# Editing a minibinder against a Mog1p/PsbP-like protein

The starting design is a helical minibinder of 93 residues that lies across loops, strands and helices of its target, a Mog1p/PsbP-like protein from Glomeromycetes. All structures and binding effects described here are predicted by computer, not measured in a laboratory.

Target sequence: MDKELFGGSISMYIPPSFEDISNVRNVPDNQEVFADVNTDQSIIVEILEFVKQVANEDAAKYHFDSIASDNDAENFNTIHQITQLTSQGIPNLPSNTPMYFCTGQQSVAKFNEKDLSARNLVNIYMALFRFPNYDTDIVITYNIPILIGAASSSRQTAQEGNIQVGFEEFKRMLATFKINNYDLFAAT

Starting design: MSKEELKRELKEVLEKLAEKGLITKKVAEKAADYLVEKYGVEFTERLYKIFYGIVSLDGKSLDELAEKQKKRNVYYSEFSPTLLKKALDKEGE

Predicted structure:
Amino acid sequence: MDKELFGGSISMYIPPSFEDISNVRNVPDNQEVFADVNTDQSIIVEILEFVKQVANEDAAKYHFDSIASDNDAENFNTIHQITQLTSQGIPNLPSNTPMYFCTGQQSVAKFNEKDLSARNLVNIYMALFRFPNYDTDIVITYNIPILIGAASSSRQTAQEGNIQVGFEEFKRMLATFKINNYDLFAAT
Amino acid sequence: MSKEELKRELKEVLEKLAEKGLITKKVAEKAADYLVEKYGVEFTERLYKIFYGIVSLDGKSLDELAEKQKKRNVYYSEFSPTLLKKALDKEGE
């Protein structure tokens, strides 16, 4: 069953074990954030201003690197693959929509933990949908910790995810992604 | 720590996190008692030590953490949010 995002302006399948955490954590208005009940996995949907300074073919790298900067992981950031997507896998968007998939890894510390052994290796599946006529980039990430650092606070409370299952779930999320109301972009 | 002492101390720590906007006030009101009762003192004291370490940062460092939470893809699993969410959902039982 697809979830209603941003007041119903977007809908997308979210795996059943992922829960909306907006009543636990203050989530920025341009984000929807879901966390898995059993693991340290998370799904984030972001509505962002269109990044005009990069060409479409460079935009996925730009956004993945920007995520690394926000994660304090500029020096622990690896892109494995960037692929342009087609409407075949994403049937609910116009076929001329620039669409990209990026997979990579970042080593991310939680809180302000600075010890390298406190970093977790996180596999990231990212999708980028570009809407230049609405001054909007949409970024969807599926974050899968695959190694929990020995000194990480996560070792007390959390479990690693499964990248094979995550890839299949991510494909299902993209296949159901739909914008129900384009007026959403006027409010961001 | 005793059960009652842990509830009190954890609640104070969670309230400090909520004052900085890192968690919601509703979670801070409810989670300490729930976690101690549901998961016991030994497990919950380990969570408490983690949270206490965070609130013991100076005010500048704690403000930096709160600002980091406003960025993309940060804190995606901060404070075991599904454990804290269970404390809120207990109201429906």
């Amino acid at each position: 069953m697809d979830k209603e995002l941003f007041g119903g302006s977007i809908s997308m399948y979210i795996p059943p074990s992922f829960e909306d955490i907006s009543n636990v954590r203050n989530v920025p208005d341009n984000q929807e954030v879901f966390a898995d009940v059993n693991t340290d996995q998370s799904i984030i949907v972001e509505i962002l201003e269109f990044v005009k300074q990069v060409a479409n073919e460079d935009a996925a790298k730009y956004h993945f690197d920007s995520i690394a900067s926000d994660n304090d992981a500029e020096n622990f950031n690896t892109i494995h693959q960037i692929t342009q997507l087609t409407s075949q896998g994403i049937p609910n968007l116009p076929s001329n929509t620039p669409m990209y998939f990026c997979t990579g890894q970042q080593s991310v510390a939680k809180f302000n933990e600075k010890d390298l052994s406190a970093r977790n290796l996180v596999n990231i599946y990212m999708a980028l949908f570009r809407f230049p006529n609405y001054d909007t980039d949409i970024v969807i990430t599926y974050n899968i910790p695959i190694l929990i650092g020995a000194a990480s606070s996560s070792r007390q409370t959390a479990q690693e995810g499964n990248i094979q299952v995550g890839f299949e779930e991510f494909k299902r999320m993209l296949a159901t992604f739909k914008i129900n109301n384009y007026d959403l972009f006027a409010a961001t | 720590m005793s059960k009652e002492e842990l509830k009190r101390e954890l609640k104070e720590v969670l309230e400090k996190l909520a004052e900085k906007g890192l968690i919601t006030k509703k979670v801070a009101e409810k989670a300490a008692d729930y976690l101690v009762e549901k998961y016991g003192v030994e497990f919950t004291e380990r969570l408490y030590k983690i949270f206490y370490g965070i609130v013991s940062l100076d005010g500048k460092s704690l403000d930096e953490l709160a600002e980091k939470q406003k960025k993309r893809n940060v804190y995606y699993s901060e404070f075991s949010p599904t454990l804290l969410k269970k404390a809120l959902d207990k109201e429906g039982e």

Residues belong to the binder unless labelled as the target's. Thr24, Val27 and Leu84 gather around target Val24, while Ile54, Leu65, Glu78 and Phe79 surround target Phe111. Helix 3 rests against target Ser153, Gln156 and Thr157. From the long loop between helices 4 and 5, Arg72 reaches target Glu46.

## 1. p.Lys70Tyr/p.Arg72Gln

Lys70, in helix 4, grazes target Pro28 and Gln31. Arg72 forms a salt bridge with target Glu46, hydrogen-bonds to target His63 and lies against target Ile67 and Asp70. The pair is predicted to be neutral, so the start remains the running best.

Gln72 keeps only the contact with target Asp70, while Tyr70 settles against target Asn26 and Pro28. The new packing may offset the lost salt bridge.

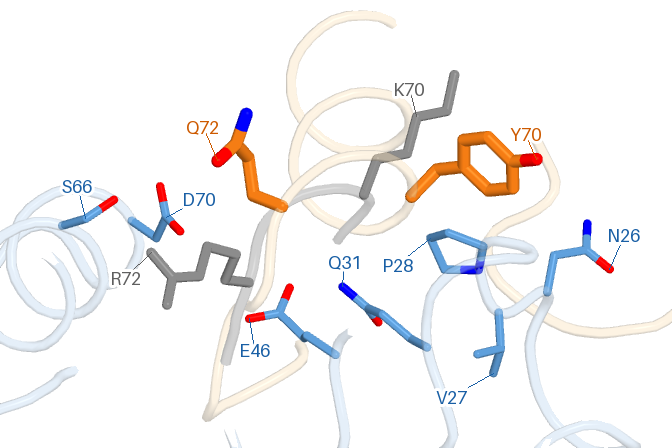
The p.Lys70Tyr/p.Arg72Gln edits near target Asn26, Pro28, Glu46 and Asp70, with old side chains gray, new ones orange and target residues blue. Here and below, any dashes link polar atoms that lie close in one sampled model; a bond that most other predictions lack is treated as absent in the text.

## 2. p.Leu47Phe/p.Ile54Met

Both positions lie in helix 3, Leu47 against target Thr157 and Ile54 against target Phe111. The modelled interaction is about as strong as before, and neither edit is kept. Each replacement retains its partner, suggesting that these sites accept other large hydrophobic side chains.

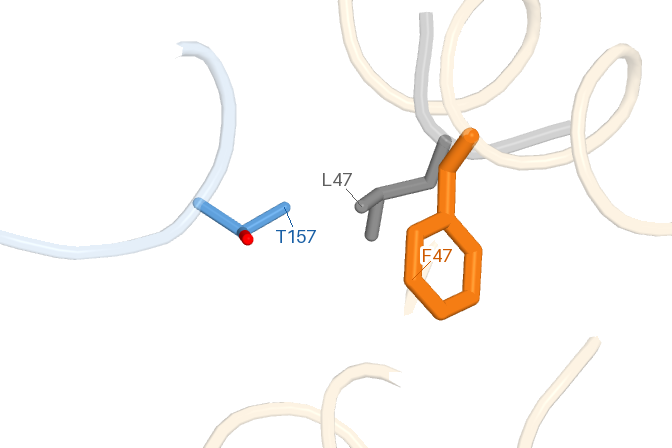
The p.Leu47Phe edit beside target Thr157.

## 3. p.Leu22Glu/p.Leu47Asn

Loop residue Leu22 only brushes target Arg25, and Leu47 rests on target Thr157. This variant is predicted to bind worse and is dropped. It cannot be placed reliably on the target. Swapping leucines for polar residues may disturb the binder's own packing, though their effects cannot be separated here.

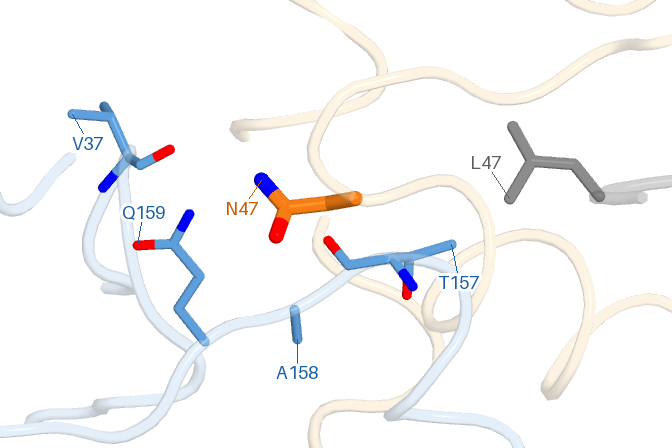
The p.Leu47Asn edit, overlaid on the earlier pose, with target Val37 and Thr157.

## 4. p.Ile54Val

This edit shortens Ile54, which touches target Phe111. Predicted binding is essentially unchanged, and isoleucine stays. Valine still reaches the aromatic ring, which probably explains the tolerance. Elsewhere, Leu83 gains contact with target Thr157, while some packing on target Ile21, Ala35 and Gln156 is lost.

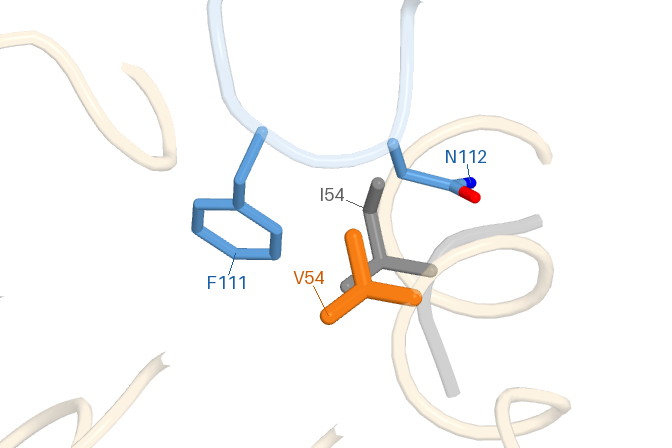
The p.Ile54Val edit with target Phe111 and Asn112.

## 5. p.Glu78Val/p.Leu83Val

Glu78, in the long loop, leans on target Phe111, whereas Leu83 in helix 5 has no consistent partner. The predicted effect is neutral, and the pair is set aside.

Val78 still meets target Phe111, and Val83 reaches target Thr157. Along helix 3, Phe43 gains contacts as Leu47 and Ile50 lose them, so the packing seems merely redistributed.

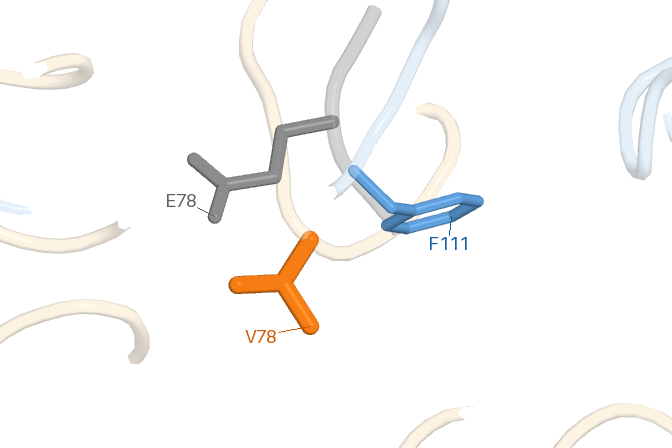
The p.Glu78Val edit by target Phe111, with the old binder overlaid on the new pose.

## 6. p.Thr24Ser/p.Phe79Arg

Loop residue Thr24 lies along target residues Asn23 to Arg25, hydrogen-bonding to that stretch of backbone. Phe79 touches target Phe111. Together the edits are computed to be unfavorable and are discarded.

No dependable binding arrangement emerges. Losing threonine's methyl group could loosen its packing, or a charge could be unsuitable in place of the aromatic ring.

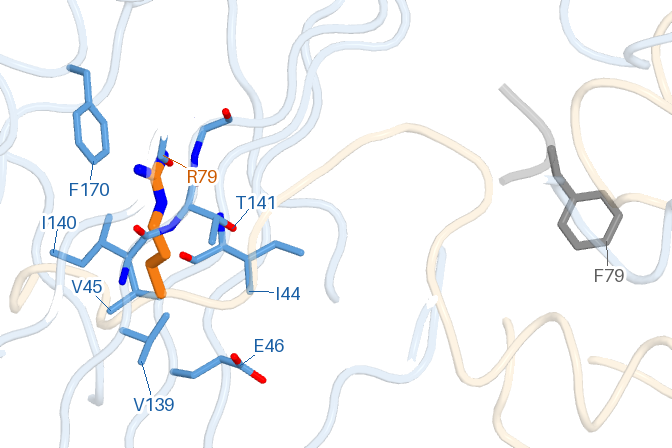
The p.Phe79Arg edit, overlaid on the earlier pose, with target Ile44, Glu46 and Tyr125.

## 7. p.Leu22Pro/p.Leu47Phe

Leu22 lightly touches target Arg25, and Leu47 meets target Thr157. The modelled interaction gets weaker, leaving the running best unchanged.

The binder's placement becomes uncertain. Since Phe47 is tolerated in variant 2, Pro22 is the likelier cause, perhaps distorting the loop that carries Gly21 and Thr24.

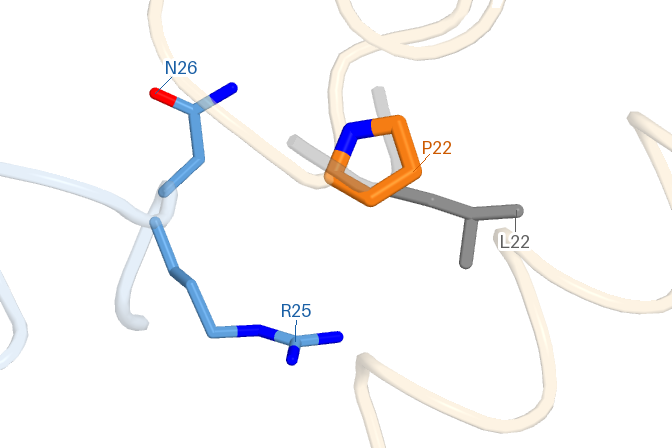
The p.Leu22Pro edit near target Arg25 and Asn26.

## 8. p.Ile50Lys/p.Ser77Ala

Ile50, in helix 3, sits against target Ser153 and Gln156. Loop residue Ser77 hydrogen-bonds to target Asp40 and Lys110. The variant is predicted to bind about equally well and is not adopted.

Lys50 only skims target Ser153, and Ala77 has no stable contact, while Val74 gains packing on target Asn71. Neither original side chain appears essential.

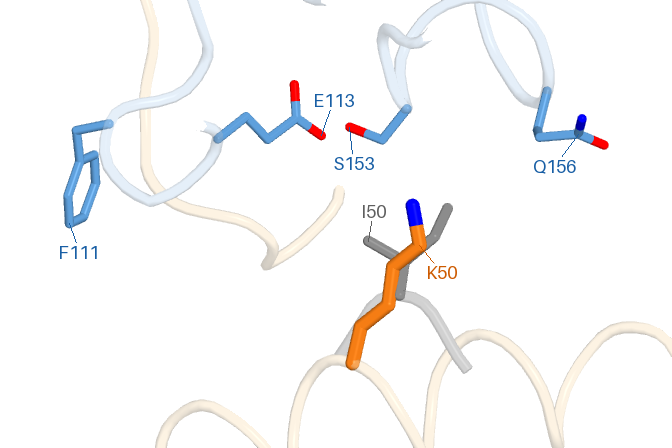
The p.Ile50Lys edit with target Phe111, Glu113, Ser153 and Gln156.

## 9. p.Ser61Glu/p.Val74Thr

Ser61, in helix 4, has no lasting target contact, and Val74 in the long loop grazes target Arg25 and Asn71. This variant is predicted to bind far better and becomes the running best.

Glu61 hydrogen-bonds to target Asn112 and forms a salt bridge with target Lys114. Thr74, similar in shape to valine but bearing a hydroxyl, hydrogen-bonds to target Asn71. The binder also shifts, pairing Arg72 with target Asp70 and Asn73 with target Gln31, while Arg72 loses target His63. Better polar matching plausibly explains the gain, but neither edit can be credited alone.

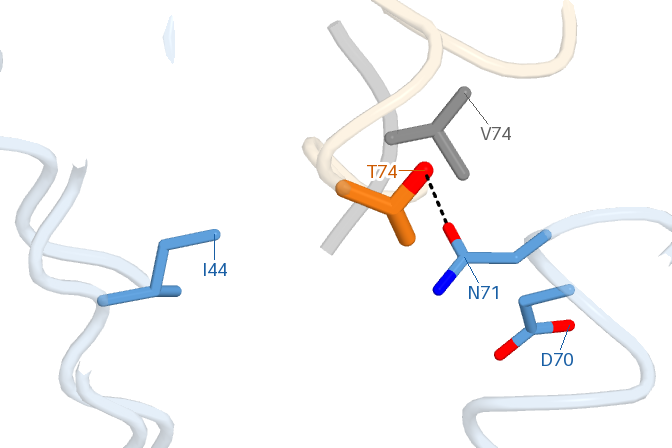
The p.Val74Thr edit with target Ile44, Asp70 and Asn71.

## 10. p.Leu22Gln

In the new running best, Leu22 makes only glancing contact with target Val24 and Arg25. The edit is predicted to be strongly deleterious and is rejected.

As with glutamate and proline here, no reliable placement is found. Such faint contacts do not explain the loss, so leucine may instead hold its own loop in shape.

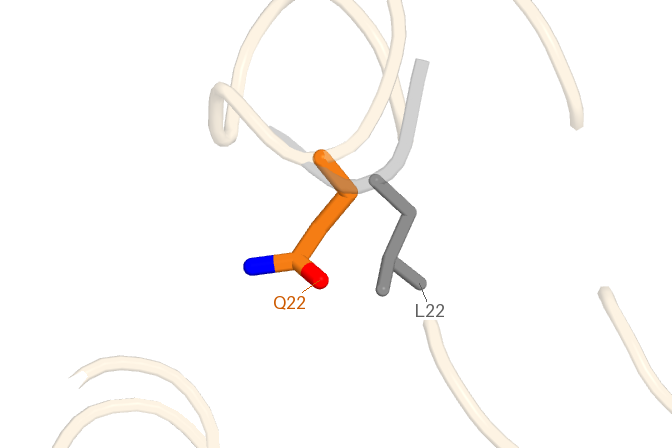
The p.Leu22Gln edit, with no target residue near enough to be drawn.

## 11. p.Tyr75Asp/p.Leu88Ser

Tyr75, in the long loop, nestles among target Val108, Lys110, Val122 and Pro145 and hydrogen-bonds to target Asp40 and Asn120. Leu88, in helix 5, touches target Asn23. The predicted effect is strongly negative, so both original residues stay.

The complex can no longer be modelled with confidence. Asp75 is the natural suspect, being too short to fill the tyrosine's site and carrying the same charge as target Asp40, but Ser88 may contribute.

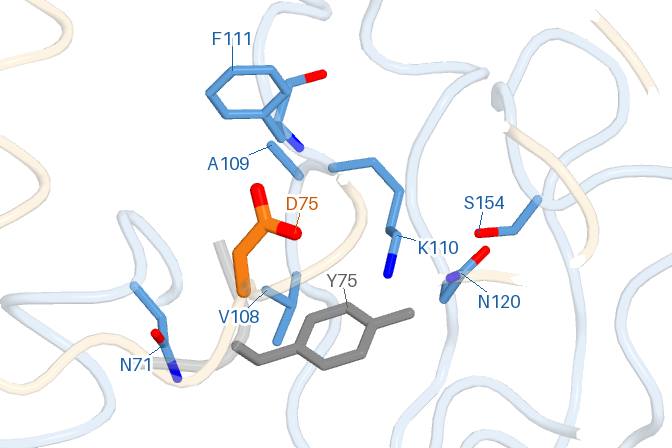
The p.Tyr75Asp edit among target Asn71, Val108, Lys110 and Asn120.

## 12. p.Lys85Leu

Lys85, in helix 5, stretches across target Glu19, Asp20 and Val24. The edit is computed to be neutral and is not carried forward. Leucine contacts target Ile21 and Val24, while Pro81 loses target Ile21, which looks like an even trade.

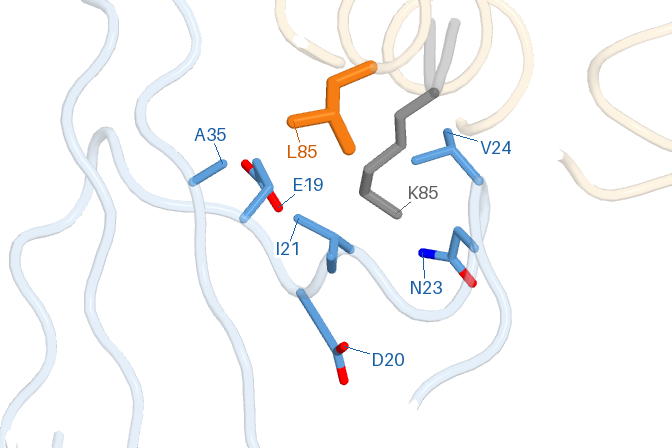
The p.Lys85Leu edit with target Glu19, Asp20, Ile21 and Val24.

## 13. p.Glu78Pro/p.Ser80Pro

Glu78 now forms a salt bridge with target Arg25 and meets target Lys110 through packing and a backbone hydrogen bond. Ser80 hydrogen-bonds to target Thr157. The modelled interaction gets much stronger, and both prolines join the running best.

Pro78 rests on target Phe111 and Pro80 on target Thr157. Leu57 gains contact with target Phe111 as Phe79 loses it, and Lys85 adds hydrogen bonds to target Asp20 and Asn23. Val78 also touches that ring in variant 5 without predicted benefit, so the prolines may help by stiffening the loop in a suitable shape.

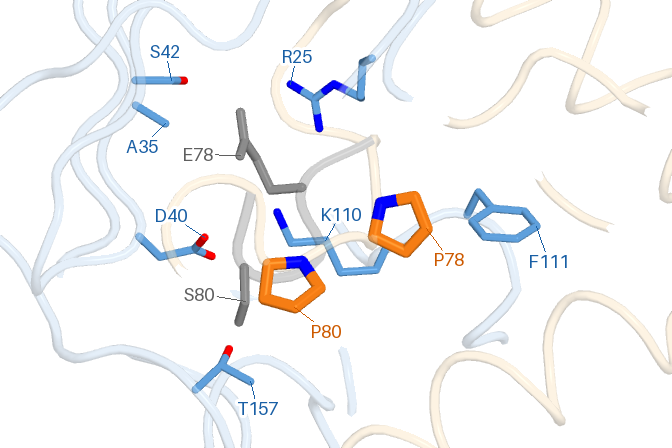
The p.Glu78Pro/p.Ser80Pro edits with target Arg25, Lys110, Phe111 and Thr157.

## 14. p.Lys71Phe/p.Pro78Glu

Lys71, at the end of helix 4, scarcely reaches target Pro28, and Pro78 lies against target Phe111. The pair is computed to be highly unfavorable and is dropped.

Phe71 remains peripheral. Glu78 contacts target Lys110 and Phe111, but Tyr75 loses its backbone hydrogen bonds to target Asn71 and Lys110. This fits a role for Pro78 in organizing the loop, although Phe71 cannot be ruled out.

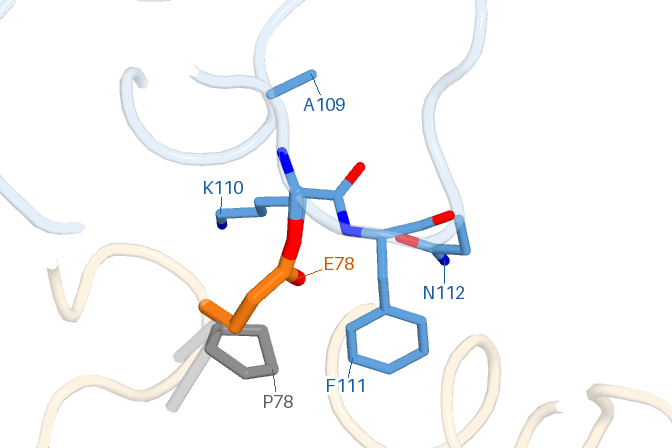
The p.Pro78Glu edit beside target residues Ala109 to Asn112.

## 15. p.Ile54Lys/p.Lys70Glu

Ile54 now just brushes target Phe111 and Asn112, as Lys70 does target Pro28. The variant is predicted to bind far worse, and neither edit is retained.

Lys54 makes hydrogen bonds with target Asn112 and Ala151, while Glu70 stays marginal. However, Leu57 leaves target Phe111, and Lys68 and Arg72 lose their polar links to target Asp70. A charge in the hydrophobic cluster, or an added acid near an acidic surface, could unsettle the interface.

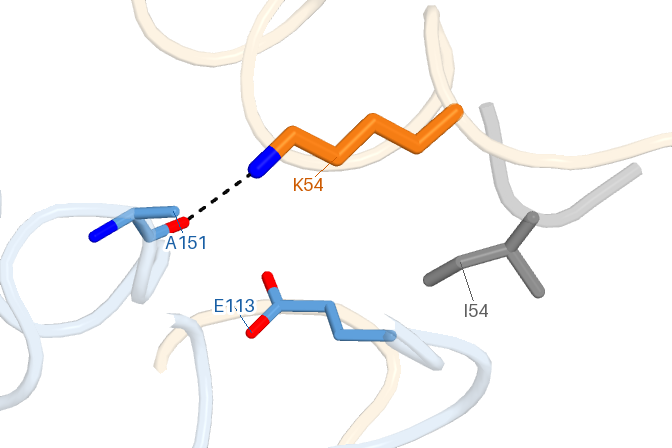
The p.Ile54Lys edit near target Glu113 and Ala151, with the old binder overlaid on the new pose.

## 16. p.Arg46Lys/p.Leu88Ile

Arg46, in helix 3, hydrogen-bonds to target Gln156, and Leu88 rests on target Asn23. The predicted effect is neutral, so the running best stands. Ile88 preserves its contact, while Lys46 hardly reaches target Gln156, suggesting that the hydrogen bond is dispensable.

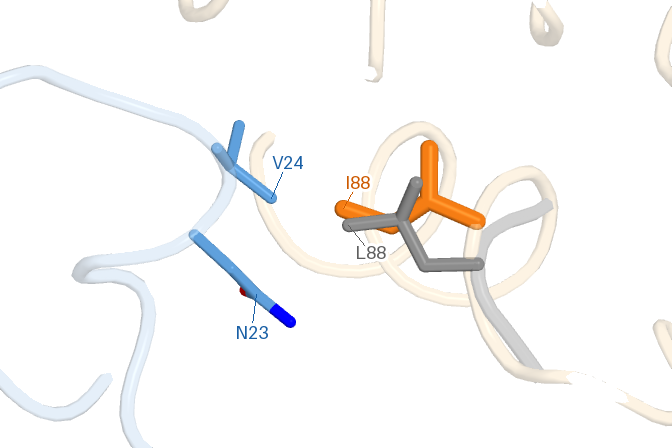
The p.Leu88Ile edit with target Asn23 and Val24.

## 17. p.Leu47Ala

At this stage Leu47 has only slight contact with target Thr157. Trimming it is predicted to be severely deleterious, and leucine stays.

Ala47 has no steady partner, and Asp89 comes near the similarly charged target Glu19. These small changes hardly explain the result. With phenylalanine tolerated and the asparagine variant predicted to be worse, hydrophobic bulk here probably supports helix 3.

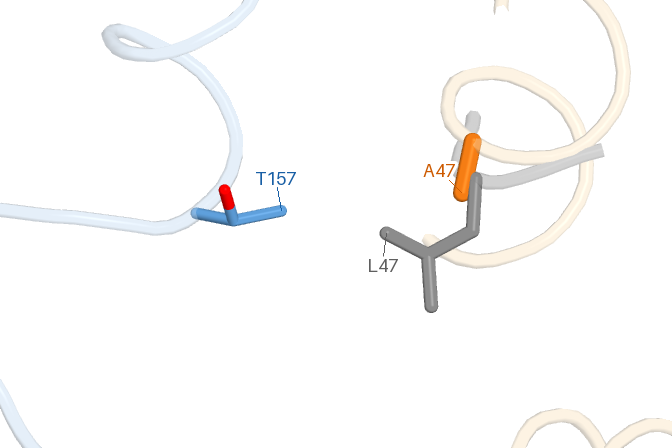
The p.Leu47Ala edit next to target Thr157.

## 18. p.Ser77Phe

Ser77 now contacts target Lys110 through a backbone hydrogen bond. The edit is predicted to be beneficial and enters the running best.

Phe77 only grazes target Arg25 and Lys110. Thr82 gains packing on target Asp36, while Ile50 and Leu83 lose some of theirs, and Asp89 approaches target Glu19. The contacts offer no clear explanation, though the ring might steady the loop.

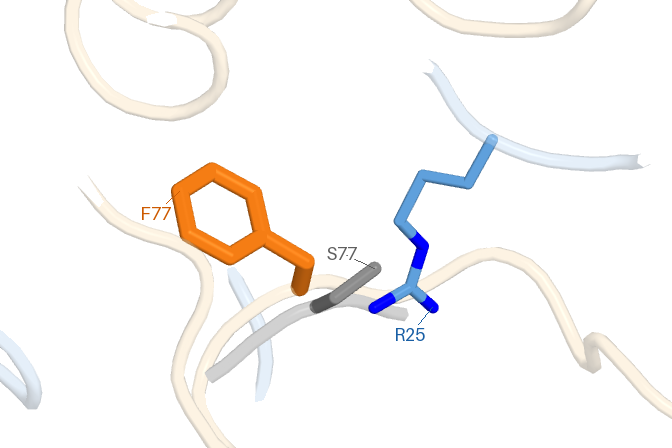
The p.Ser77Phe edit near target Arg25.

## The overall best design

Variant 18 is the overall best, carrying p.Ser61Glu/p.Val74Thr/p.Ser77Phe/p.Glu78Pro/p.Ser80Pro. It is predicted to bind far better than the start, with a confidently modelled interface.

Final sequence: MSKEELKRELKEVLEKLAEKGLITKKVAEKAADYLVEKYGVEFTERLYKIFYGIVSLDGKELDELAEKQKKRNTYYFPFPPTLLKKALDKEGE

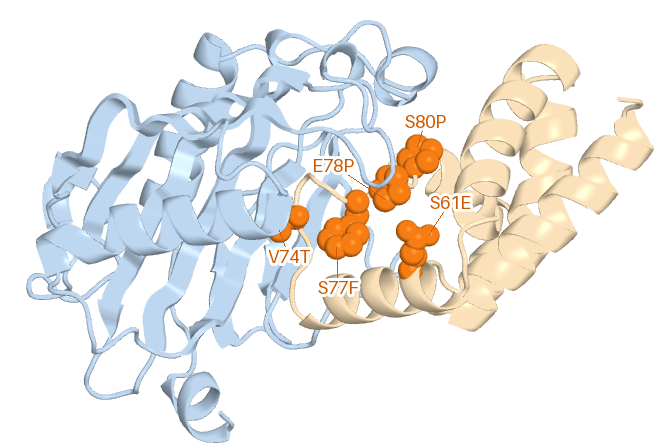
The whole final complex, with the target pale blue, the binder pale orange and side chains that differ from the start as orange spheres.

## What this target wants from a binder

The predictions favor a well-organized loop from position 72 to 80. Arg72 pairs with target Glu46 and Asp70, Thr74 hydrogen-bonds to target Asn71, and Tyr76 lies against target Lys110 and Phe111. Tyr75 supplies both ring and hydroxyl to a site with hydrophobic and polar walls. Phenylalanine is favored at 77, as are prolines together at 78 and 80. Glu61, facing target Lys114, is favored in combination with Thr74.

Around that loop, the models favor hydrophobic side chains at 54, 57 and 65 against target Phe111, with Thr24, Val27 and Leu84 around target Val24. They also favor leucine at 22 and a large hydrophobic residue at 47, despite how little these touch the target.

Conservative edits at 46, 54 and 88, or leucine at 85, are predicted to change little. The predictions argue against polar residues or proline at 22 and small residues at 47. On the less certain evidence of paired edits, they also discourage introducing charge at 54, 75 or 79, or returning Pro78 to glutamate.